# Designing a minibinder for a bacterial SnoaL-like protein

The target is a bacterial SnoaL-like domain-containing protein.

Target sequence: MTTDRNDAERIYRLWDEALGNKDLEAALALYASEASIESPLVQHLMQTREGIVRGKDALREFITLVFRTNPPQRKRFKQGFFSDGRVLTWEYPRQSPEGDQMDLVEIMEIEDGLIRRHRVYWGWYALNVLREG

Starting binder sequence: HSEAERAEEEEQFRELREIYEAAKRVAEKFKDEDPRLARAAEAVADITEYYLEVNKIPAPAQLEFLRRDYERFLEKLR

Co-folded model of the target and the binder:
Amino acid sequence: MTTDRNDAERIYRLWDEALGNKDLEAALALYASEASIESPLVQHLMQTREGIVRGKDALREFITLVFRTNPPQRKRFKQGFFSDGRVLTWEYPRQSPEGDQMDLVEIMEIEDGLIRRHRVYWGWYALNVLREG
Amino acid sequence: HSEAERAEEEEQFRELREIYEAAKRVAEKFKDEDPRLARAAEAVADITEYYLEVNKIPAPAQLEFLRRDYERFLEKLR
């Protein structure tokens, strides 16, 4: 169990560092070869119907687009993560330059020390969908 | 690549360049007037720029959405 929790802590730390530095190769190295990312941002940037990318080529394309579009300023209300060694999750709130609060939850399923499945949930994104019209 | 395929790709790259340029103009024109529109346009410009730089046509569904963005931007620039 401690080794599995060490993997979660390592991935949590390295993922944050890679994204903060916009280090594409460091970010990709954390994912398994057939890993998936599911996120409203996948649908937004790449117009996939399910909002999912699978495999290193699609992950590379998605993460590259994320780095290029200069996401809103990160505003961290909480530090830390929760994990049972297999699942890693944390809250990652951000605020747009216009002041919109965007509450995110990151969930990663870890297998053999790599991210196998990565899901991102946007709290306020769904509310905006209900308001559009 | 057949001649027809090359011609289609060249047309799609011309579309991407036009979308990029319109997005940049909307982002600048509406920077203060409509910041949300300007940020949306900046994102479209960043997406199109990526595909132009790597010499790749986006998937058909993504290209269709970019075309819809382009029509919206042209309307705003009138």
């Amino acid at each position: 169990m401690t080794t599995d929790r060490n993997d979660a802590e390592r991935i949590y730390r390295l993922w944050d560092e890679a994204l903060g530095n916009k280090d594409l190769e460091a970010a990709l190295a954390l994912y398994a070869s057939e890993a998936s990312i599911e996120s409203p941002l996948v649908q937004h940037l790449m117009q996939t119907r399910e909002g999912i990318v699978r495999g290193k080529d699609a992950l590379r394309e998605f993460i590259t687009l994320v780095f290029r579009t200069n996401p809103p300023q990160r505003k961290r209300f909480k530090q830390g993560f929760f994990s049972d060694g297999r699942v890693l999750t944390w809250e990652y709130p951000r605020q747009s330059p216009e002041g919109d609060q965007m509450d995110l939850v990151e969930i990663m399923e870890i297998e053999d020390g790599l991210i196998r499945r990565h899901r991102v949930y946007w709290g306020w994104y769904a509310l905006n969908v209900l308001r559009e019209g | 690549h057949s001649e027809a395929e090359r011609a289609e790709e060249e047309e799609q790259f011309r579309e991407l360049r036009e979308i990029y340029e319109a997005a940049k103009r909307v982002a600048e024109k509406f920077k203060d007037e409509d910041p949300r529109l300007a940020r949306a346009a900046e994102a479209v410009a960043d997406i199109t720029e990526y595909y132009l730089e790597v010499n790749k046509i986006p998937a058909p569904a993504q290209l269709e959405f970019l075309r819809r963005d382009y029509e919206r931007f042209l309307e705003k620039l009138r």

Every structure and outcome here is computed, so the rankings reflect predicted interfaces rather than measured affinities.

## 1. Pro35 to Val and Glu53 to Arg

What happens if we change Pro35 to Val and Glu53 to Arg in the binder's second helix? The candidate ranks lower than its parent, the best design so far. One edit removes a rigid ring and the other reverses a charge, but their effects cannot be separated. Neither design is placed reliably on the target, and the starting sequence stays the parent.

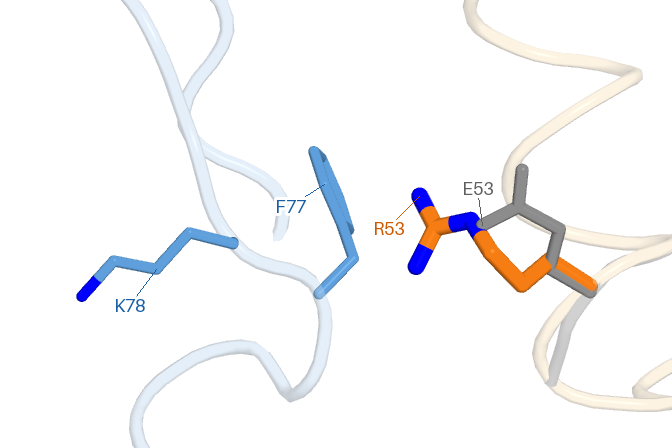
Glu53 to Arg near target Phe77 and Lys78, with the parent overlaid on the candidate's pose, the old side chain gray, the new one orange and target residues blue. The close-ups each come from a single predicted structure, whose polar contacts are dashed; the description keeps to bonds found in a majority of the models.

## 2. Ala43 to Glu

Does Ala43 to Glu, midway along that helix, help? By the score, it is inferior. A methyl group becomes a longer, acidic side chain, but with both binding arrangements uncertain, no contact explains the drop.

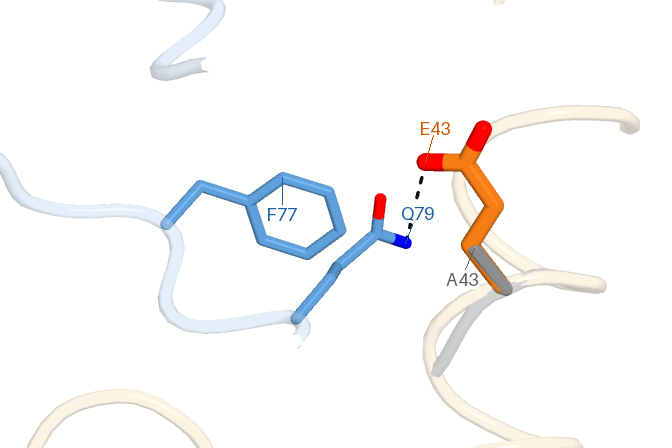
Ala43 to Glu near target Phe77 and Gln79, with the parent overlaid on the candidate's pose.

## 3. Arg39 to Leu

How about Arg39 to Leu, also in the second helix? This edit is predicted to weaken binding. It exchanges a positive charge for hydrophobic surface, and the binder still has no dependable position on the target.

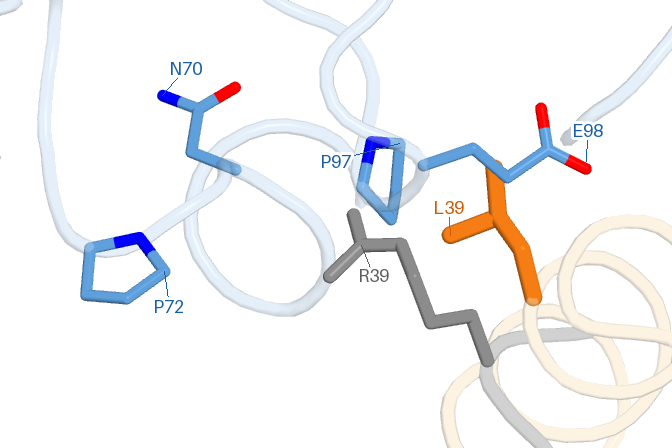
Arg39 to Leu near target Asn70, Pro72, Pro97 and Glu98.

## 4. Asp46 to Trp and Glu53 to Gln

What if the same helix loses two acids, through Asp46 to Trp and Glu53 to Gln? The pair ranks lower. Docking remains uncertain, and neither the bulky ring nor the neutral amide can be blamed alone.

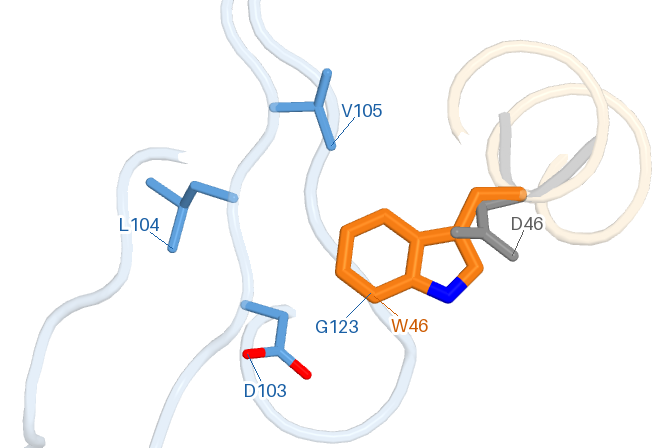
Asp46 to Trp near target Asp103, Leu104, Val105 and Gly123, with the parent overlaid on the candidate's pose.

## 5. Tyr51 to Asn

How does Tyr51 to Asn fare, late in the second helix? It is inferior by the score. A small amide offers less packing surface than an aromatic ring, though these models are too uncertain to identify a lost contact.

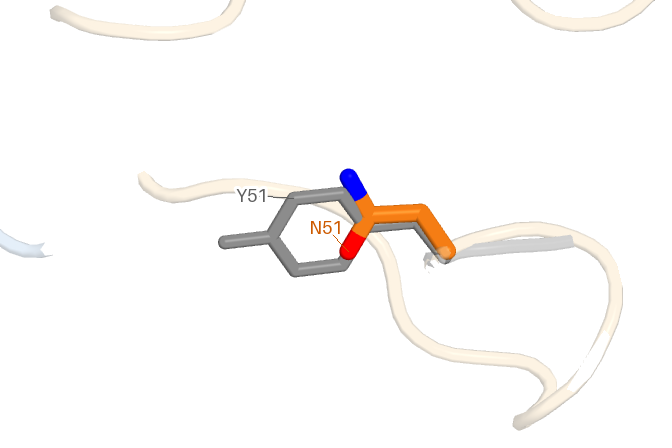
Tyr51 to Asn, with the parent overlaid on the candidate's pose and no target residue near enough to draw.

## 6. Arg39 to Gln

What would you expect from Arg39 to Gln, which is polar but uncharged? The candidate ranks lower, leaving the starting design as parent. Leucine and glutamine both remove the charge, hinting that it matters, but there is no trustworthy pose to confirm this.

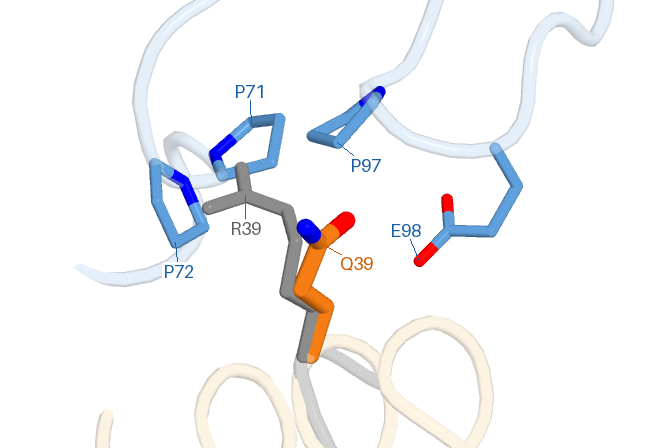
Arg39 to Gln near target Pro71, Pro72, Pro97 and Glu98, with the parent overlaid on the candidate's pose.

## 7. Phe65 to Lys

What does Phe65 to Lys do in the binder's third helix? It ranks higher, and this candidate becomes the parent. The binder now has a credible pose, with Lys65 resting against target Gln47. A flexible chain with a charged tip plausibly suits that polar loop residue better than a hydrophobic ring.

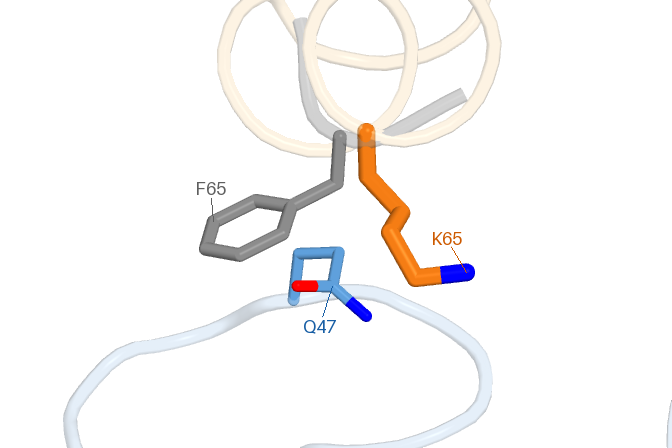
Phe65 to Lys beside target Gln47.

## 8. Tyr51 to Leu

How does the new parent respond to Tyr51 to Leu? Binding is predicted to weaken greatly. The parent's Tyr51 both lies against and hydrogen-bonds to Glu61 in a target helix. Leucine's side chain cannot make that bond, which may be why the candidate loses its reliable placement.

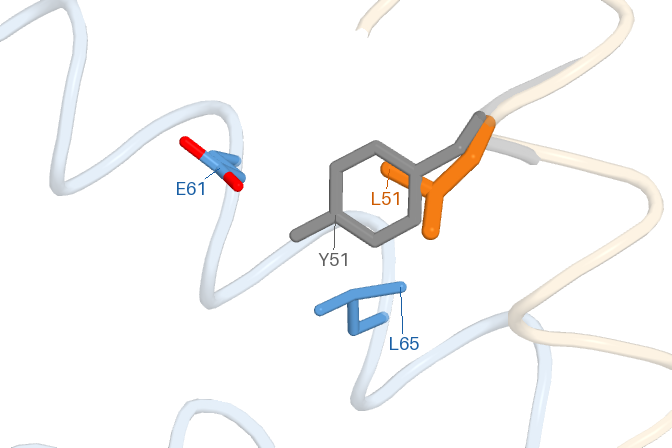
Tyr51 to Leu near target Glu61 and Leu65, with the candidate overlaid on the parent's pose.

## 9. Arg39 to Lys

Suppose we keep the positive charge, with Arg39 to Lys? The candidate ranks lower. Arg39 touches target Pro97 and forms a salt bridge with Glu98 in the same loop. Lysine keeps the bridge but loses the proline contact, and binder Arg36 stops packing against Glu98. Arginine's broad, flat tip seems to offer something beyond charge.

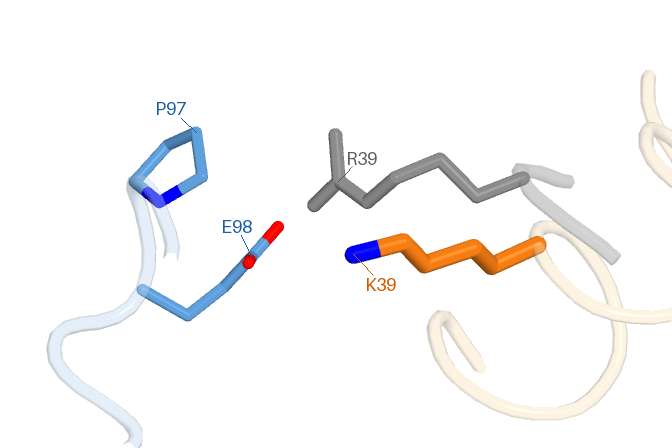
Arg39 to Lys beside target Pro97 and Glu98.

## 10. Arg36 to Ile

One helical turn earlier, what comes of Arg36 to Ile? It is far inferior by the score. Arg36 lies along target Glu98 and makes a salt bridge with Asp100, whereas the candidate cannot be docked with confidence. Short, nonpolar isoleucine is probably a poor partner for this acidic loop.

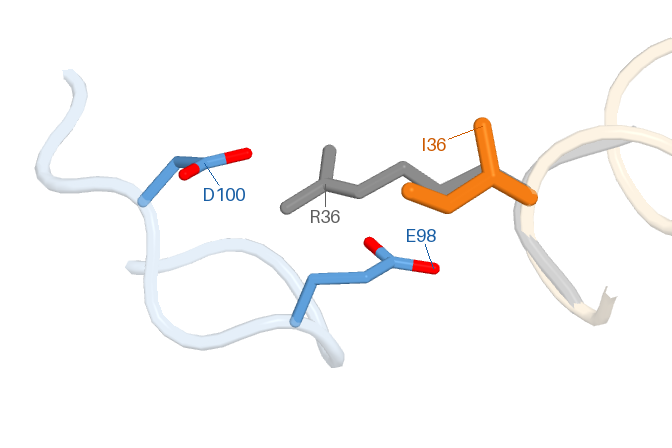
Arg36 to Ile near target Glu98 and Asp100, with the candidate overlaid on the parent's pose.

## 11. Ala43 to Glu

How does Ala43 to Glu fare with Lys65 in the binder? It ranks far higher and is carried forward. Alanine touches only target Thr69, while glutamate keeps that contact and reaches His44, packing against it and forming a hydrogen bond.

The same edit ranks lower in candidate 2, where the binder still has Phe65. A reasonable inference is that the extra reach pays only once the binder is settled at this site.

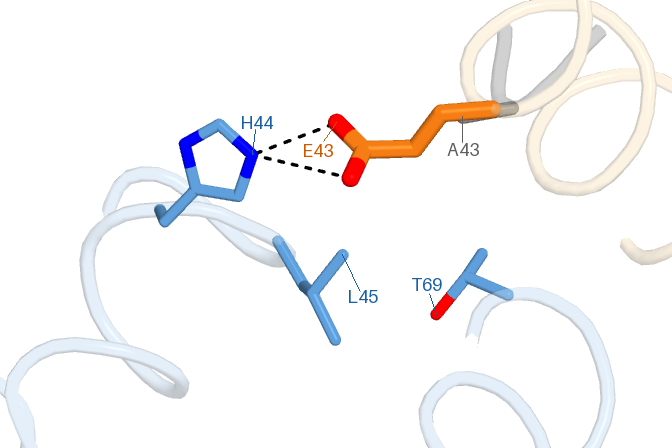
Ala43 to Glu among target His44, Leu45 and Thr69.

## 12. Gln62 to Leu

What does Gln62 to Leu change in the third helix? The ranking is about level, so the parent stays. Glutamine's hydrogen bond to the backbone of target Leu45 disappears, but leucine still nestles against Met46 and Gln47. Perhaps the bond is worth little, or nonpolar packing compensates.

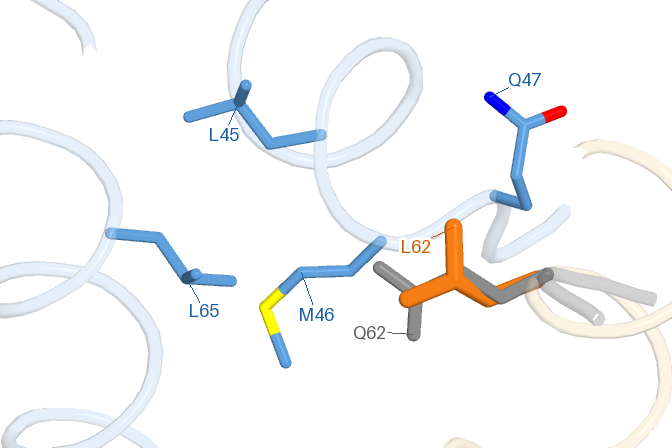
Gln62 to Leu near target Leu45, Met46, Gln47 and Leu65.

## 13. Asp46 to Ala and Glu53 to Asp

What if Asp46 to Ala and Glu53 to Asp shorten two side chains in the second helix? Together they are predicted to strengthen binding, and both pass into the parent. Before and after, position 46 touches target Arg68 and position 53 forms a salt bridge with it, while binder Glu49 loses its bridge to that arginine. These contacts do not explain the gain, and neither edit can take the credit alone.

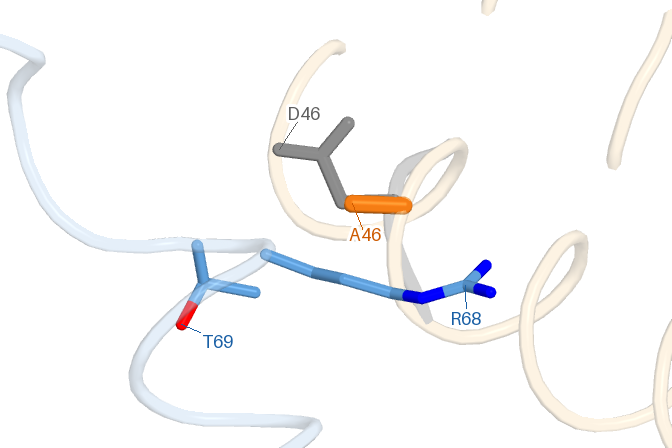
Asp46 to Ala beside target Arg68 and Thr69.

## 14. Gln62 to Leu

Where does Gln62 to Leu land on this updated parent? Again it roughly ties, and it is not kept. The backbone bond to target Leu45 is lost while contact with Met46 and Gln47 persists, supporting the idea that the bond is dispensable.

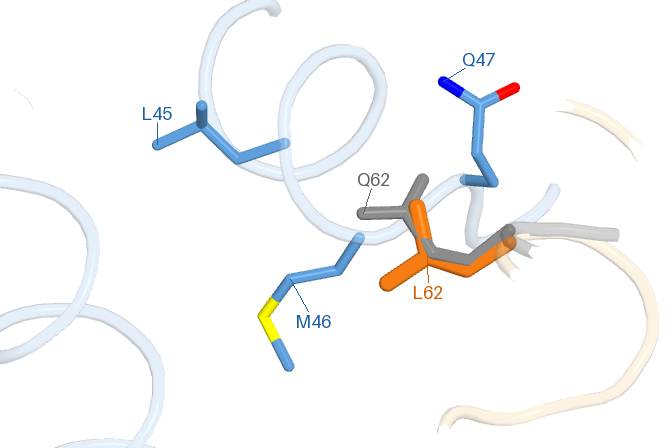
Gln62 to Leu beside target Leu45, Met46 and Gln47.

## 15. Glu43 to Gln

What happens when Glu43 to Gln swaps an acid for a similarly sized amide? The candidate is inferior by the score. Glutamine still hydrogen-bonds to target His44 and touches Thr69, but lacks the packing against His44 and Leu45 seen in the current parent. The carboxylate may hold the side chain in a snugger position.

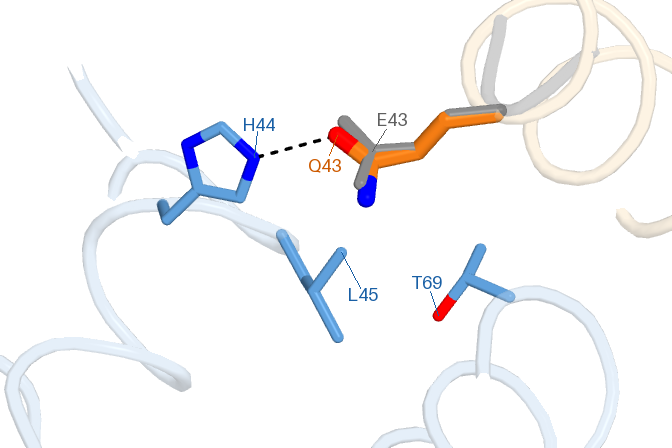
Glu43 to Gln among target His44, Leu45 and Thr69.

## 16. Asp53 to Tyr

How does an aromatic ring do late in the second helix, with Asp53 to Tyr? It ranks far lower. The salt bridge to target Arg68 is gone, and the binder adopts another pose, in which Tyr53 only grazes target Asp84. This suggests that the acid helps fix the binder's orientation, although tyrosine's bulk could also matter.

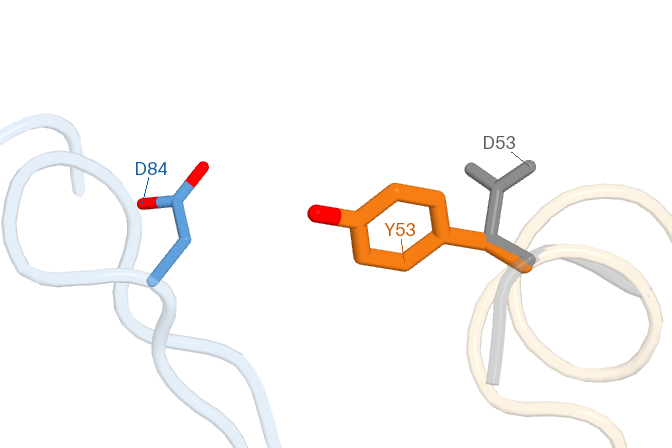
Asp53 to Tyr near target Asp84, with the parent overlaid on the candidate's pose.

## 17. Gln62 to Val

What about a shorter, branched side chain, with Gln62 to Val? Predicted binding is essentially unchanged, and the parent keeps glutamine. Like leucine, valine gives up the bond to target Leu45 yet still meets Met46 and Gln47, which appears to be enough.

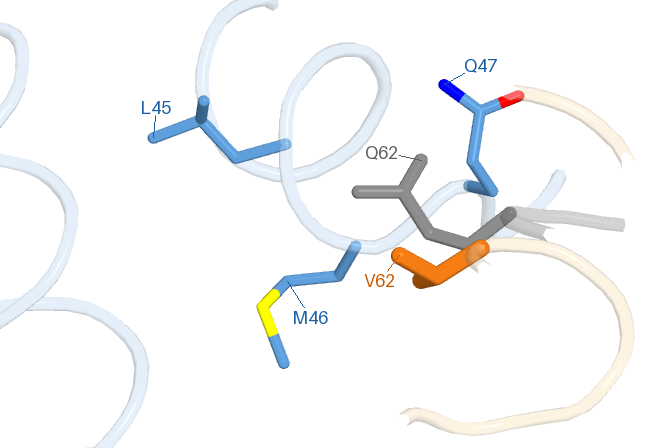
Gln62 to Val beside target Leu45, Met46 and Gln47.

## 18. Tyr50 to Gln

What follows from Tyr50 to Gln in the second helix? The edit is predicted to weaken binding sharply and is discarded. Tyr50 spreads across Glu61, Thr64, Leu65 and Arg68 on a target helix. Slender glutamine probably cannot cover that surface, and the candidate has no well-defined binding position.

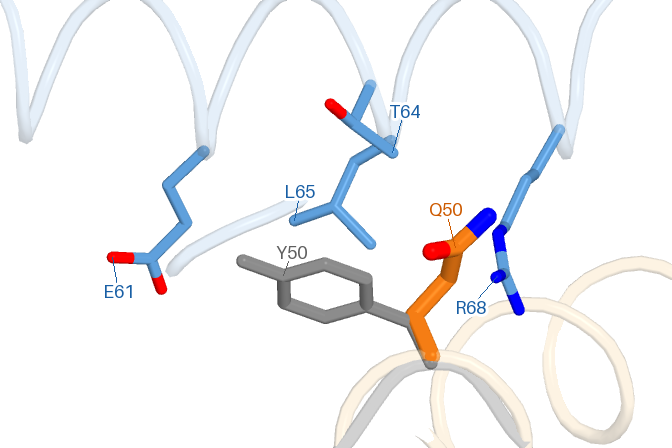
Tyr50 to Gln near target Glu61, Thr64, Leu65 and Arg68, with the candidate overlaid on the parent's pose.

## What the target wants

Candidate 13 is the best overall. It carries Phe65 to Lys, Ala43 to Glu, Asp46 to Ala and Glu53 to Asp, ranks far higher than the start, and has a confidently predicted interface.

Final binder sequence: HSEAERAEEEEQFRELREIYEAAKRVAEKFKDEDPRLARAAEEVAAITEYYLDVNKIPAPAQLEKLRRDYERFLEKLR

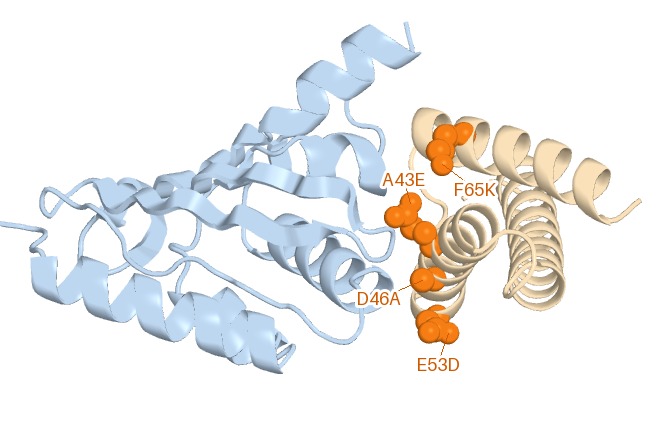
The final complex, with the target pale blue, the binder pale orange and side chains that differ from the start as orange spheres.

The predictions favor a binder whose second helix carries most of the interface. At its beginning, they favor arginines at 36 and 39, facing the target's acidic loop around Glu98 and Asp100. In the middle, glutamate at 43 suits target His44, a benefit seen with Lys65 in the third helix but not with Phe65.

Farther along, they favor Tyr50 for broad packing, Tyr51 for its hydrogen bond to target Glu61, and small Ala46 together with acidic Asp53 beside target Arg68. Binder Ile47 also touches target Leu65, and binder Lys56 pairs with target Glu61, though neither is tested by an edit. Position 62 is tolerant, accepting glutamine, leucine or valine about equally.

By these predictions, the things to avoid are replacing either arginine, even with lysine at 39, neutralizing Glu43, trading either interface tyrosine for a smaller side chain, and putting a bulky ring in place of the acid at 53.